Q: The target is a nucleotidyltransferase family protein from Oceanospirillaceae.

Target sequence: MSNTDAPIGVILLAAGKSERFGGDKRLAEIRQPQGTQQPMLLTTLQQIRASGLPLFVVLRPGDQQWGDALDKLSIDWGICPEAAQGMGHSLAFGVHATQHWNGWLIALADMPFIQPATYQRVAAALHQHKIVRPVLQRAAPGTGTGTGTGTGTGTDSGKTLNGHPVGFSRNYACALIQCQGDEGARRLLADNPQDVYLLPLEDEGIVQDIDRPQDC

Starting minibinder: MEIVLLSQRGIELYVYRSPNGRLEFYARRRRDGREARVVEVPPTSREEFYRRMFRVFDEFARR

Folding the sequences together gives this model.
Amino acid sequence: MSNTDAPIGVILLAAGKSERFGGDKRLAEIRQPQGTQQPMLLTTLQQIRASGLPLFVVLRPGDQQWGDALDKLSIDWGICPEAAQGMGHSLAFGVHATQHWNGWLIALADMPFIQPATYQRVAAALHQHKIVRPVLQRAAPGTGTGTGTGTGTGTDSGKTLNGHPVGFSRNYACALIQCQGDEGARRLLADNPQDVYLLPLEDEGIVQDIDRPQDC
Amino acid sequence: MEIVLLSQRGIELYVYRSPNGRLEFYARRRRDGREARVVEVPPTSREEFYRRMFRVFDEFARR
Repeated sequence: MSNTDAPIGVILLAAGKSERFGGDKRLAEIRQPQGTQQPMLLTTLQQIRASGLPLFVVLRPGDQQWGDALDKLSIDWGICPEAAQGMGHSLAFGVHATQHWNGWLIALADMPFIQPATYQRVAAALHQHKIVRPVLQRAAPGTGTGTGTGTGTGTDSGKTLNGHPVGFSRNYACALIQCQGDEGARRLLADNPQDVYLLPLEDEGIVQDIDRPQDC
Repeated sequence: MEIVLLSQRGIELYVYRSPNGRLEFYARRRRDGREARVVEVPPTSREEFYRRMFRVFDEFARR
């Protein structure tokens, strides 16, 4: 039964394989501001928890130890049996498990630097828009350097960059449940540009993913 | 062999395929230890498996 008081929450996609990383990327150590280190997945989920939004983590078969750790933190999770078939399958599983929500932010486990306030702002914008995509607005044009995280071209041209997390309102629940393969929700964005609100942000974390060990 | 598939709202749901080929879904609420077991025939598709799994979970969650 639909409920107008139902929350907008975050699906954290953590079921991907680390084929180019040389090991389980979710375990990569990320330096914290106080100088300590913790695994990438824990860093990412803690940023989402700090936003105060409901969180559901999608894991892959064989991840029982991660499930046990999440239970100790009182974080909801599920194992997508078909995770190997692509991020779209994982997303569909997560949305299916949370069908009572009024909207979904799609978060990626390899993006630990997105600020908690960014998750809050995407969720807030979904009250007025069907799809919300954050975009990074950079400082005035100049000589430019890239961010050093595999985003941008190494020049600071004043262009905006598409970021994460992308949010979908309940209007897209059925389409999200039908996602398959490696595209995730990208096809929905491409096919429905009239519904996409581009949310300008200064949080550089929205384009910073961890792809190689040195990115930590 | 048991595999926990969902852990949410204080409820664990896991599945076991018995030697005779049937599926057994188990749901357990952590706070009071209540359990339910539902025995199903094997699903004919992925969509049927998810439908049964989430139905079992949702029905238990309402109790």

A: All structures and binding changes here are computed predictions, not laboratory measurements.

Q: Is the binder's Ser7Asn variant expected to bind less well than the starting design?

A: Yes, weaker binding is expected. Like serine, asparagine on this first strand hydrogen-bonds to target Asp71 and pairs backbones with Trp77. Binder Phe54 loses target Phe93, but the local contacts don't explain the decline.

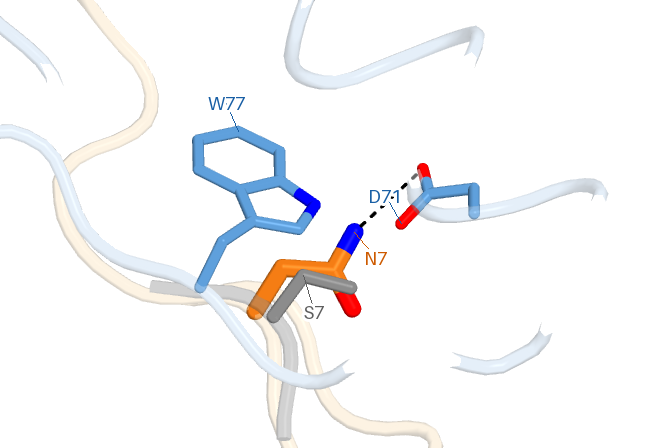
Ser7Asn beside Asp71 and Trp77, with the old side chain gray, the new one orange and target residues blue. Only one of the repeated predictions is pictured each time, with dashes for its possible hydrogen bonds; some don't hold up in repeat predictions, and the text doesn't count them.

Q: Ser7Gly: keep or toss?

A: Toss; predicted binding worsens greatly, and no reliable pose emerges. Glycine lacks the hydroxyl for target Asp71, and its flexibility may loosen the strand pairing.

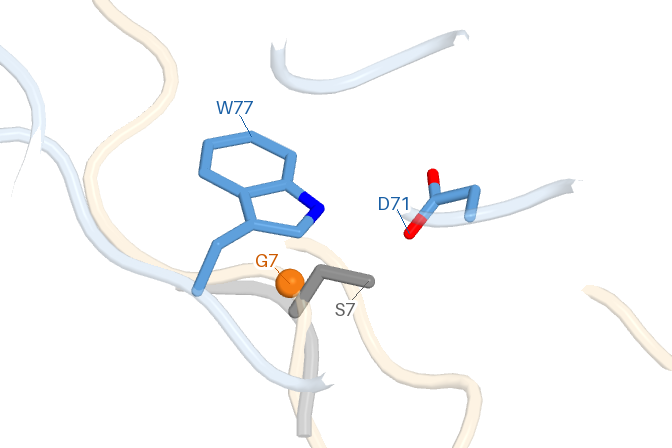
Ser7Gly near target Asp71 and Trp77.

Q: Is predicted binding lost with Val4Trp/Gln8Phe?

A: Yes, it is predicted to fall sharply, leaving the placement uncertain. Val4 originally rests against target Trp77, and Gln8 against Phe56 and Asp76. Either large ring might crowd the strand.

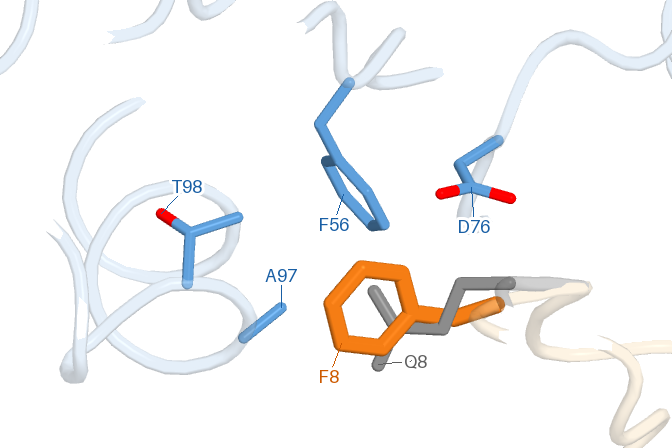
Gln8Phe with target Phe56, Asp76, Ala97 and Thr98.

Q: Is Leu5Phe/Tyr50Phe expected to bind less well than the incumbent?

A: Yes, weaker binding is predicted. Position 5 keeps its backbone bond to target Ile79 but packs against Trp77 instead. On the binder's first helix, Phe50 cannot make tyrosine's hydrogen bond to target Glu82, and trades Pro81 for His96. Binder Met53 and Phe54 also leave target Phe93. Either change could be responsible.

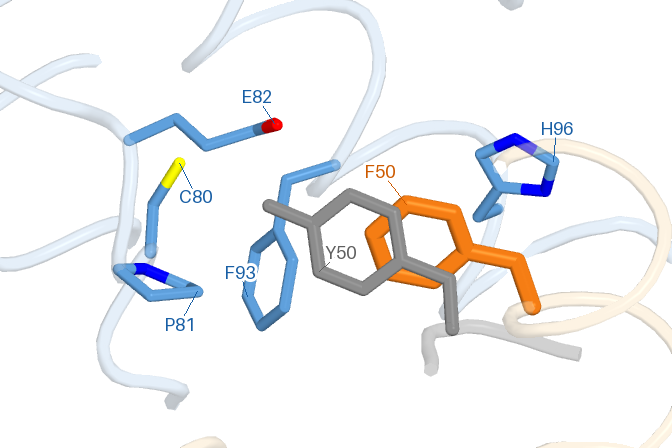
Tyr50Phe among target Pro81, Glu82, Phe93 and His96.

Q: Keep or toss Gln8Lys/Phe54His?

A: Toss; modelled binding worsens. Lys8 gains a hydrogen bond to the target's Ala97 backbone but leaves Phe56. Where Phe54 covers target Phe93, His96 and Ala97, the more polar histidine only grazes His96 and Gln99. Lost hydrophobic packing is a plausible cause.

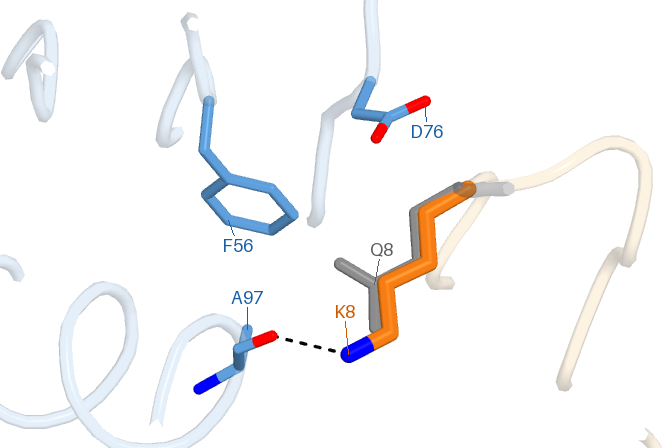
Gln8Lys with target Phe56, Asp76 and Ala97.

Q: Does Ile3Leu/Val4Ser reduce computed binding?

A: No, a gain is predicted, and this becomes the incumbent. Position 3 goes from no stable contact to brushing target Pro81. Ser4 gives up valine's packing on Trp77, which binder Leu5 takes over, to hydrogen-bond with the target's Ile79 backbone and rest against Pro81. Binder Arg46 also reaches the target's Cys179 backbone. A small hydroxyl seems suited to this strand edge, though neither change is tested alone.

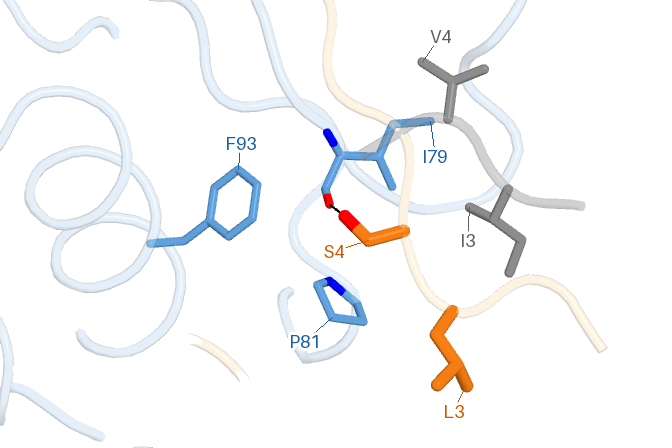
Ile3Leu/Val4Ser near target Ile79, Pro81 and Phe93, with the old binder laid onto the new pose.

Q: Is weaker binding predicted for Leu6Val/Ser7Gly?

A: Yes, much weaker binding is predicted. Val6 loses leucine's contact with target Phe56 and only skims Trp77, Gly78 and Phe93. Gly7 still pairs with Trp77 but loses Asp71. Since glycine is damaging alone, it is the likelier cause.

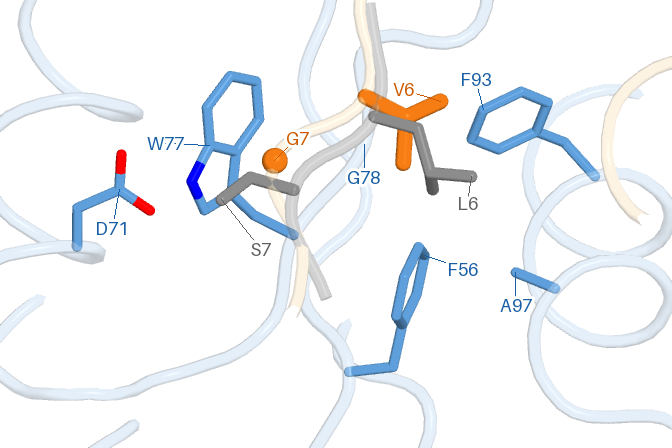
Leu6Val/Ser7Gly with target Phe56, Asp71, Trp77, Gly78 and Phe93.

Q: Ser7Gly/Gln8Met: keep or toss?

A: Toss; predicted binding is far worse. Met8 retains packing on target Phe56 and Asp76 but lacks the incumbent's hydrogen bond from Gln8 to the Ala97 backbone. Gly7 again forfeits Asp71, suggesting that backbone pairing alone is insufficient here.

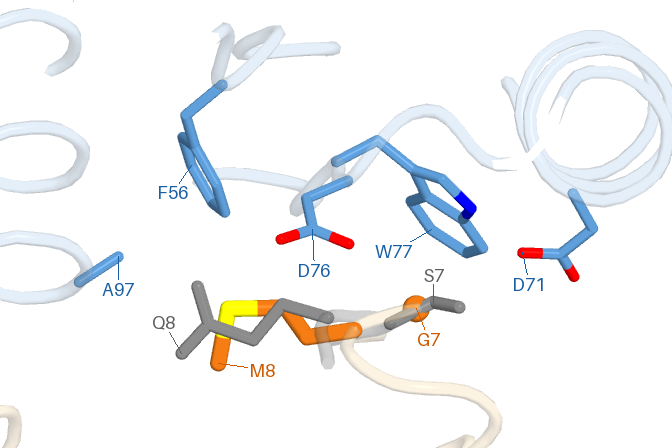
Ser7Gly/Gln8Met with target Phe56, Asp71, Asp76, Trp77 and Ala97.

Q: Is modelled binding lost with Leu6Val/Ala27Leu?

A: No, it is predicted to improve, and both changes carry forward. With Ser7 present, Val6 keeps leucine's contact with target Phe56 and adds Gly78, while binder Phe49 meets target Pro81. Position 27, on the third strand, has no lasting target contact before or after. Valine's preference for strands may help, as may internal packing by Leu27.

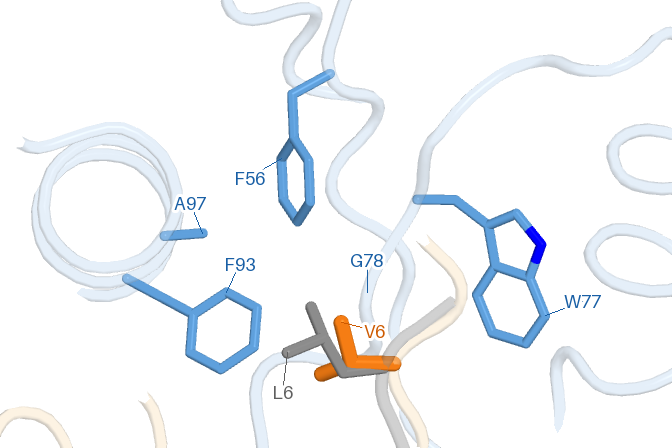
Leu6Val among target Phe56, Trp77, Gly78 and Phe93.

Q: Is Arg30Lys/Arg51Glu predicted to bind less well?

A: No, comparable binding is expected, so the incumbent stays. Lysine preserves the loop's salt bridge to target Asp71, and helix position 51 only brushes His96 with either charge. Binder Arg46 loses its salt bridge to target Glu82 but bonds to the Ile177 backbone.

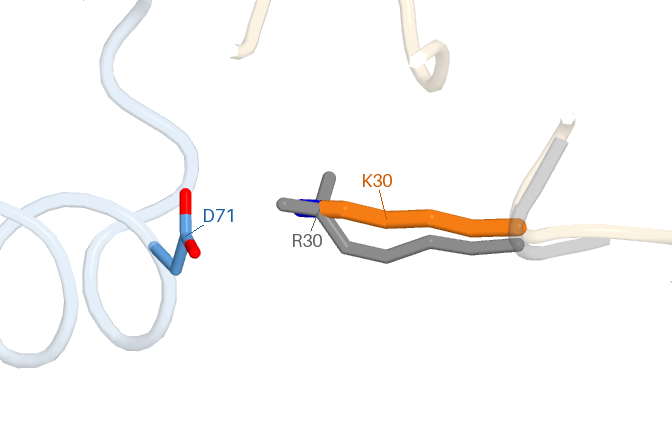
Arg30Lys beside target Asp71.

Q: Keep or toss Tyr50Arg?

A: Toss; predicted binding drops steeply, with no dependable pose. Tyrosine lies against target Pro81, Phe93 and His96 and hydrogen-bonds to Glu82. A flexible, charged chain probably cannot replace its ring on this largely nonpolar patch.

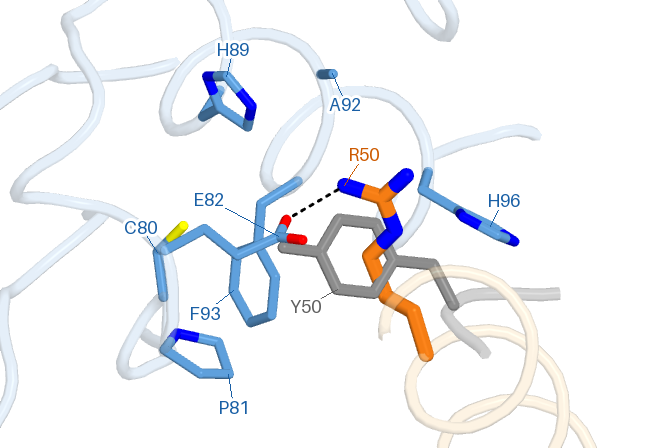
Tyr50Arg with target Pro81, Glu82, Phe93 and His96.

Q: Does computed binding decline with Leu5Trp/Val6Gln?

A: Yes, heavily in the prediction. Trp5 adds packing on target Gln64 and Ile79, but Gln6 loses valine's fit against Phe56 and Gly78. A polar group may be unwelcome there, though the bulky tryptophan could also contribute.

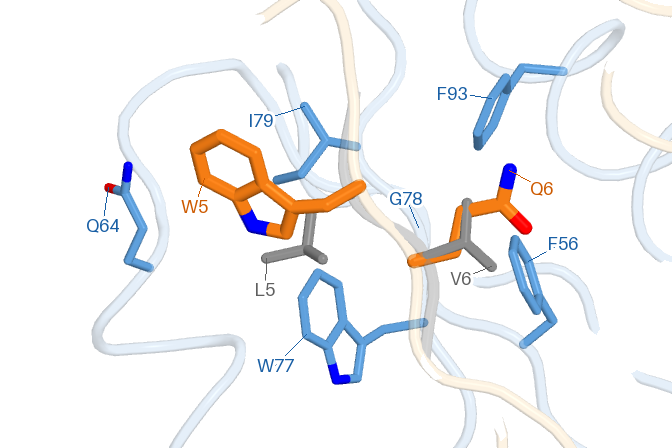
Leu5Trp/Val6Gln with target Phe56, Gln64, Trp77, Gly78 and Ile79.

Q: Is Arg9Tyr/Phe54Leu expected to bind less well?

A: Yes, far weaker binding is expected, and the pose is unresolved. In the incumbent, loop residue Arg9 bonds to target Asp76 through its backbone, which tyrosine could also supply. That casts suspicion on losing Phe54's ring from the target's Phe93, His96 and Ala97, without isolating it.

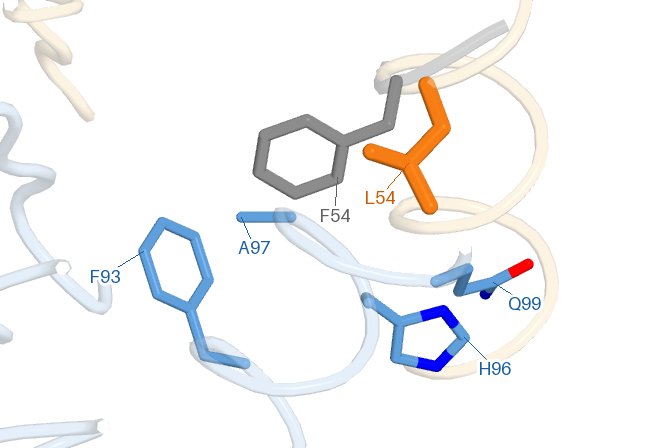
Phe54Leu near target Phe93, His96 and Ala97, with the variant laid onto the earlier design's pose.

Q: Leu5Thr: keep or toss?

A: Keep; predicted binding improves, making this the incumbent. Threonine retains leucine's packing on target Trp77 and backbone bond with Ile79. Its branched shape may steady the strand, and binder Glu12 no longer sits near the like-charged target Asp71.

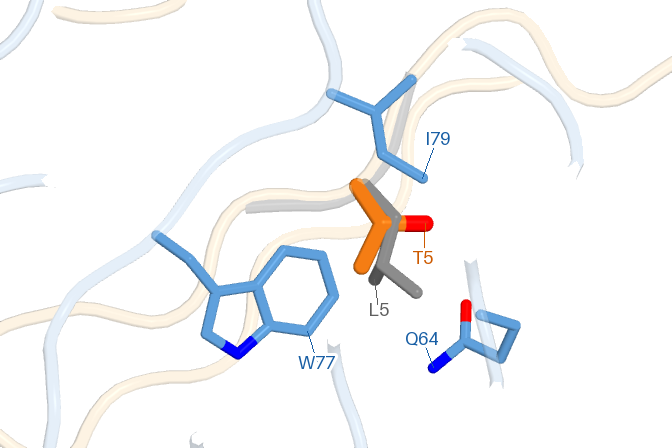
Leu5Thr with target Gln64, Trp77 and Ile79.

Q: Is modelled binding lost with Arg46Leu/Phe49Pro?

A: Yes, it is predicted to decline. Arg46 makes a salt bridge to target Glu82, packs on His89 and bonds to the Cys179 backbone; leucine merely grazes Glu82. Pro49 loses phenylalanine's light touch on target Pro81 and may also distort the helix.

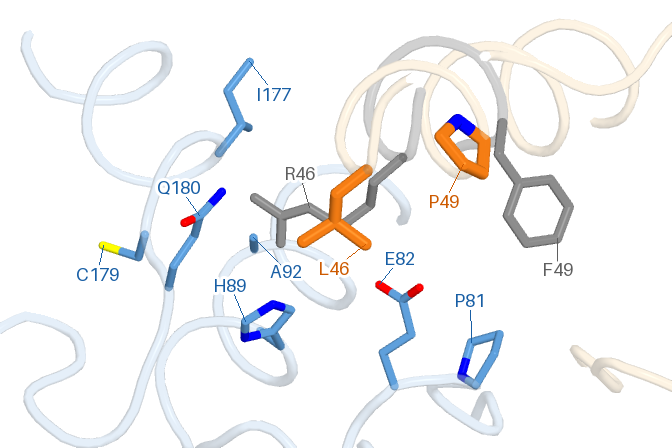
Arg46Leu/Phe49Pro with target Pro81, Glu82, His89 and Cys179.

Q: Is weaker binding expected from Glu47Phe?

A: No, similar binding is predicted, and the incumbent remains. Glutamate only skirts target His96 and Ile177, whereas phenylalanine packs on Ile177. Binder Arg46 loses its salt bridge to target Glu82, perhaps cancelling the benefit.

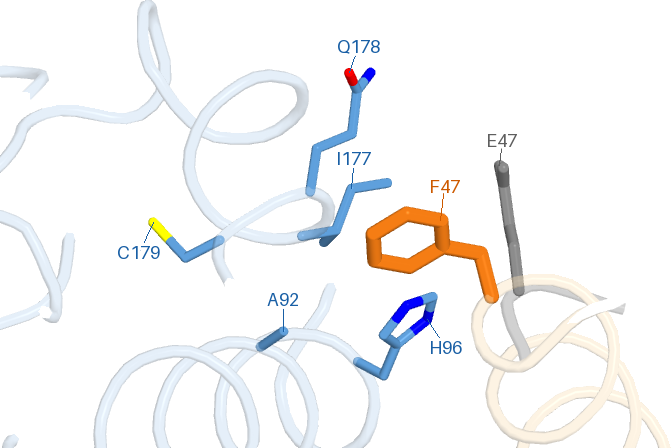
Glu47Phe near target His96 and Ile177.

Q: Keep or toss Arg30Met/Phe54Trp?

A: Toss; computed binding worsens. Trp54 covers the same target residues as phenylalanine, but neutral Met30 loses the salt bridge to target Asp71, and binder Glu12 again lies near that acid. Poorer charge pairing is a reasonable inference, though tryptophan's bulk may matter too.

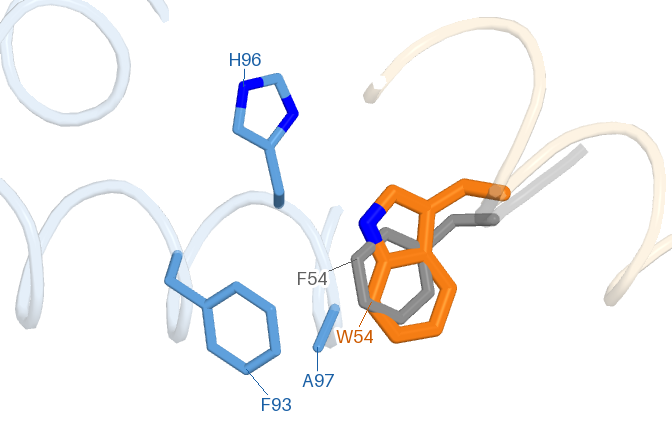
Phe54Trp against target Phe93, His96 and Ala97.

Q: Which design is best overall?

A: The one carrying Ile3Leu/Val4Ser/Leu5Thr/Leu6Val/Ala27Leu, predicted to bind far better than the start, with a confidently modelled interface.

Final sequence: MELSTVSQRGIELYVYRSPNGRLEFYLRRRRDGREARVVEVPPTSREEFYRRMFRVFDEFARR

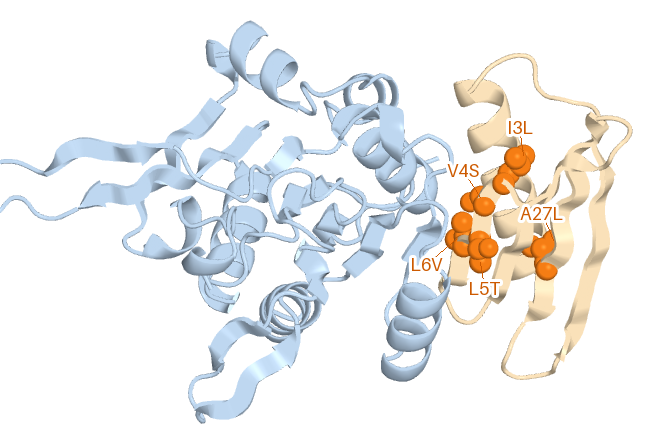
The final complex, with the target pale blue, the binder pale orange and side chains that differ from the start as orange spheres.

Q: What does this target want from a binder?

A: The predictions favor a strand of compact residues paired with the target's Trp77 to Ile79 stretch. Binder Ser4 bonds to the Ile79 backbone, Thr5 rests on Trp77, Val6 fits against Phe56, Ser7 bonds to Asp71, and Gln8 lies against Phe56 and Asp76.

On the helix, they favor aromatic Tyr50 and Phe54, alongside Met53, covering the patch around target Phe93. Positive residues suit the flanks: arginine or lysine at binder position 30 for target Asp71, and Arg46 near target Glu82. Binder positions 47 and 51 appear tolerant.

The predictions argue against glycine or asparagine at binder position 7 and arginine at 50. With less certainty, because these changes come in pairs, they also disfavor large rings at 4, 5 and 8, glutamine at 6, proline at 49, removing the charge at 30 or 46, and replacing Phe54.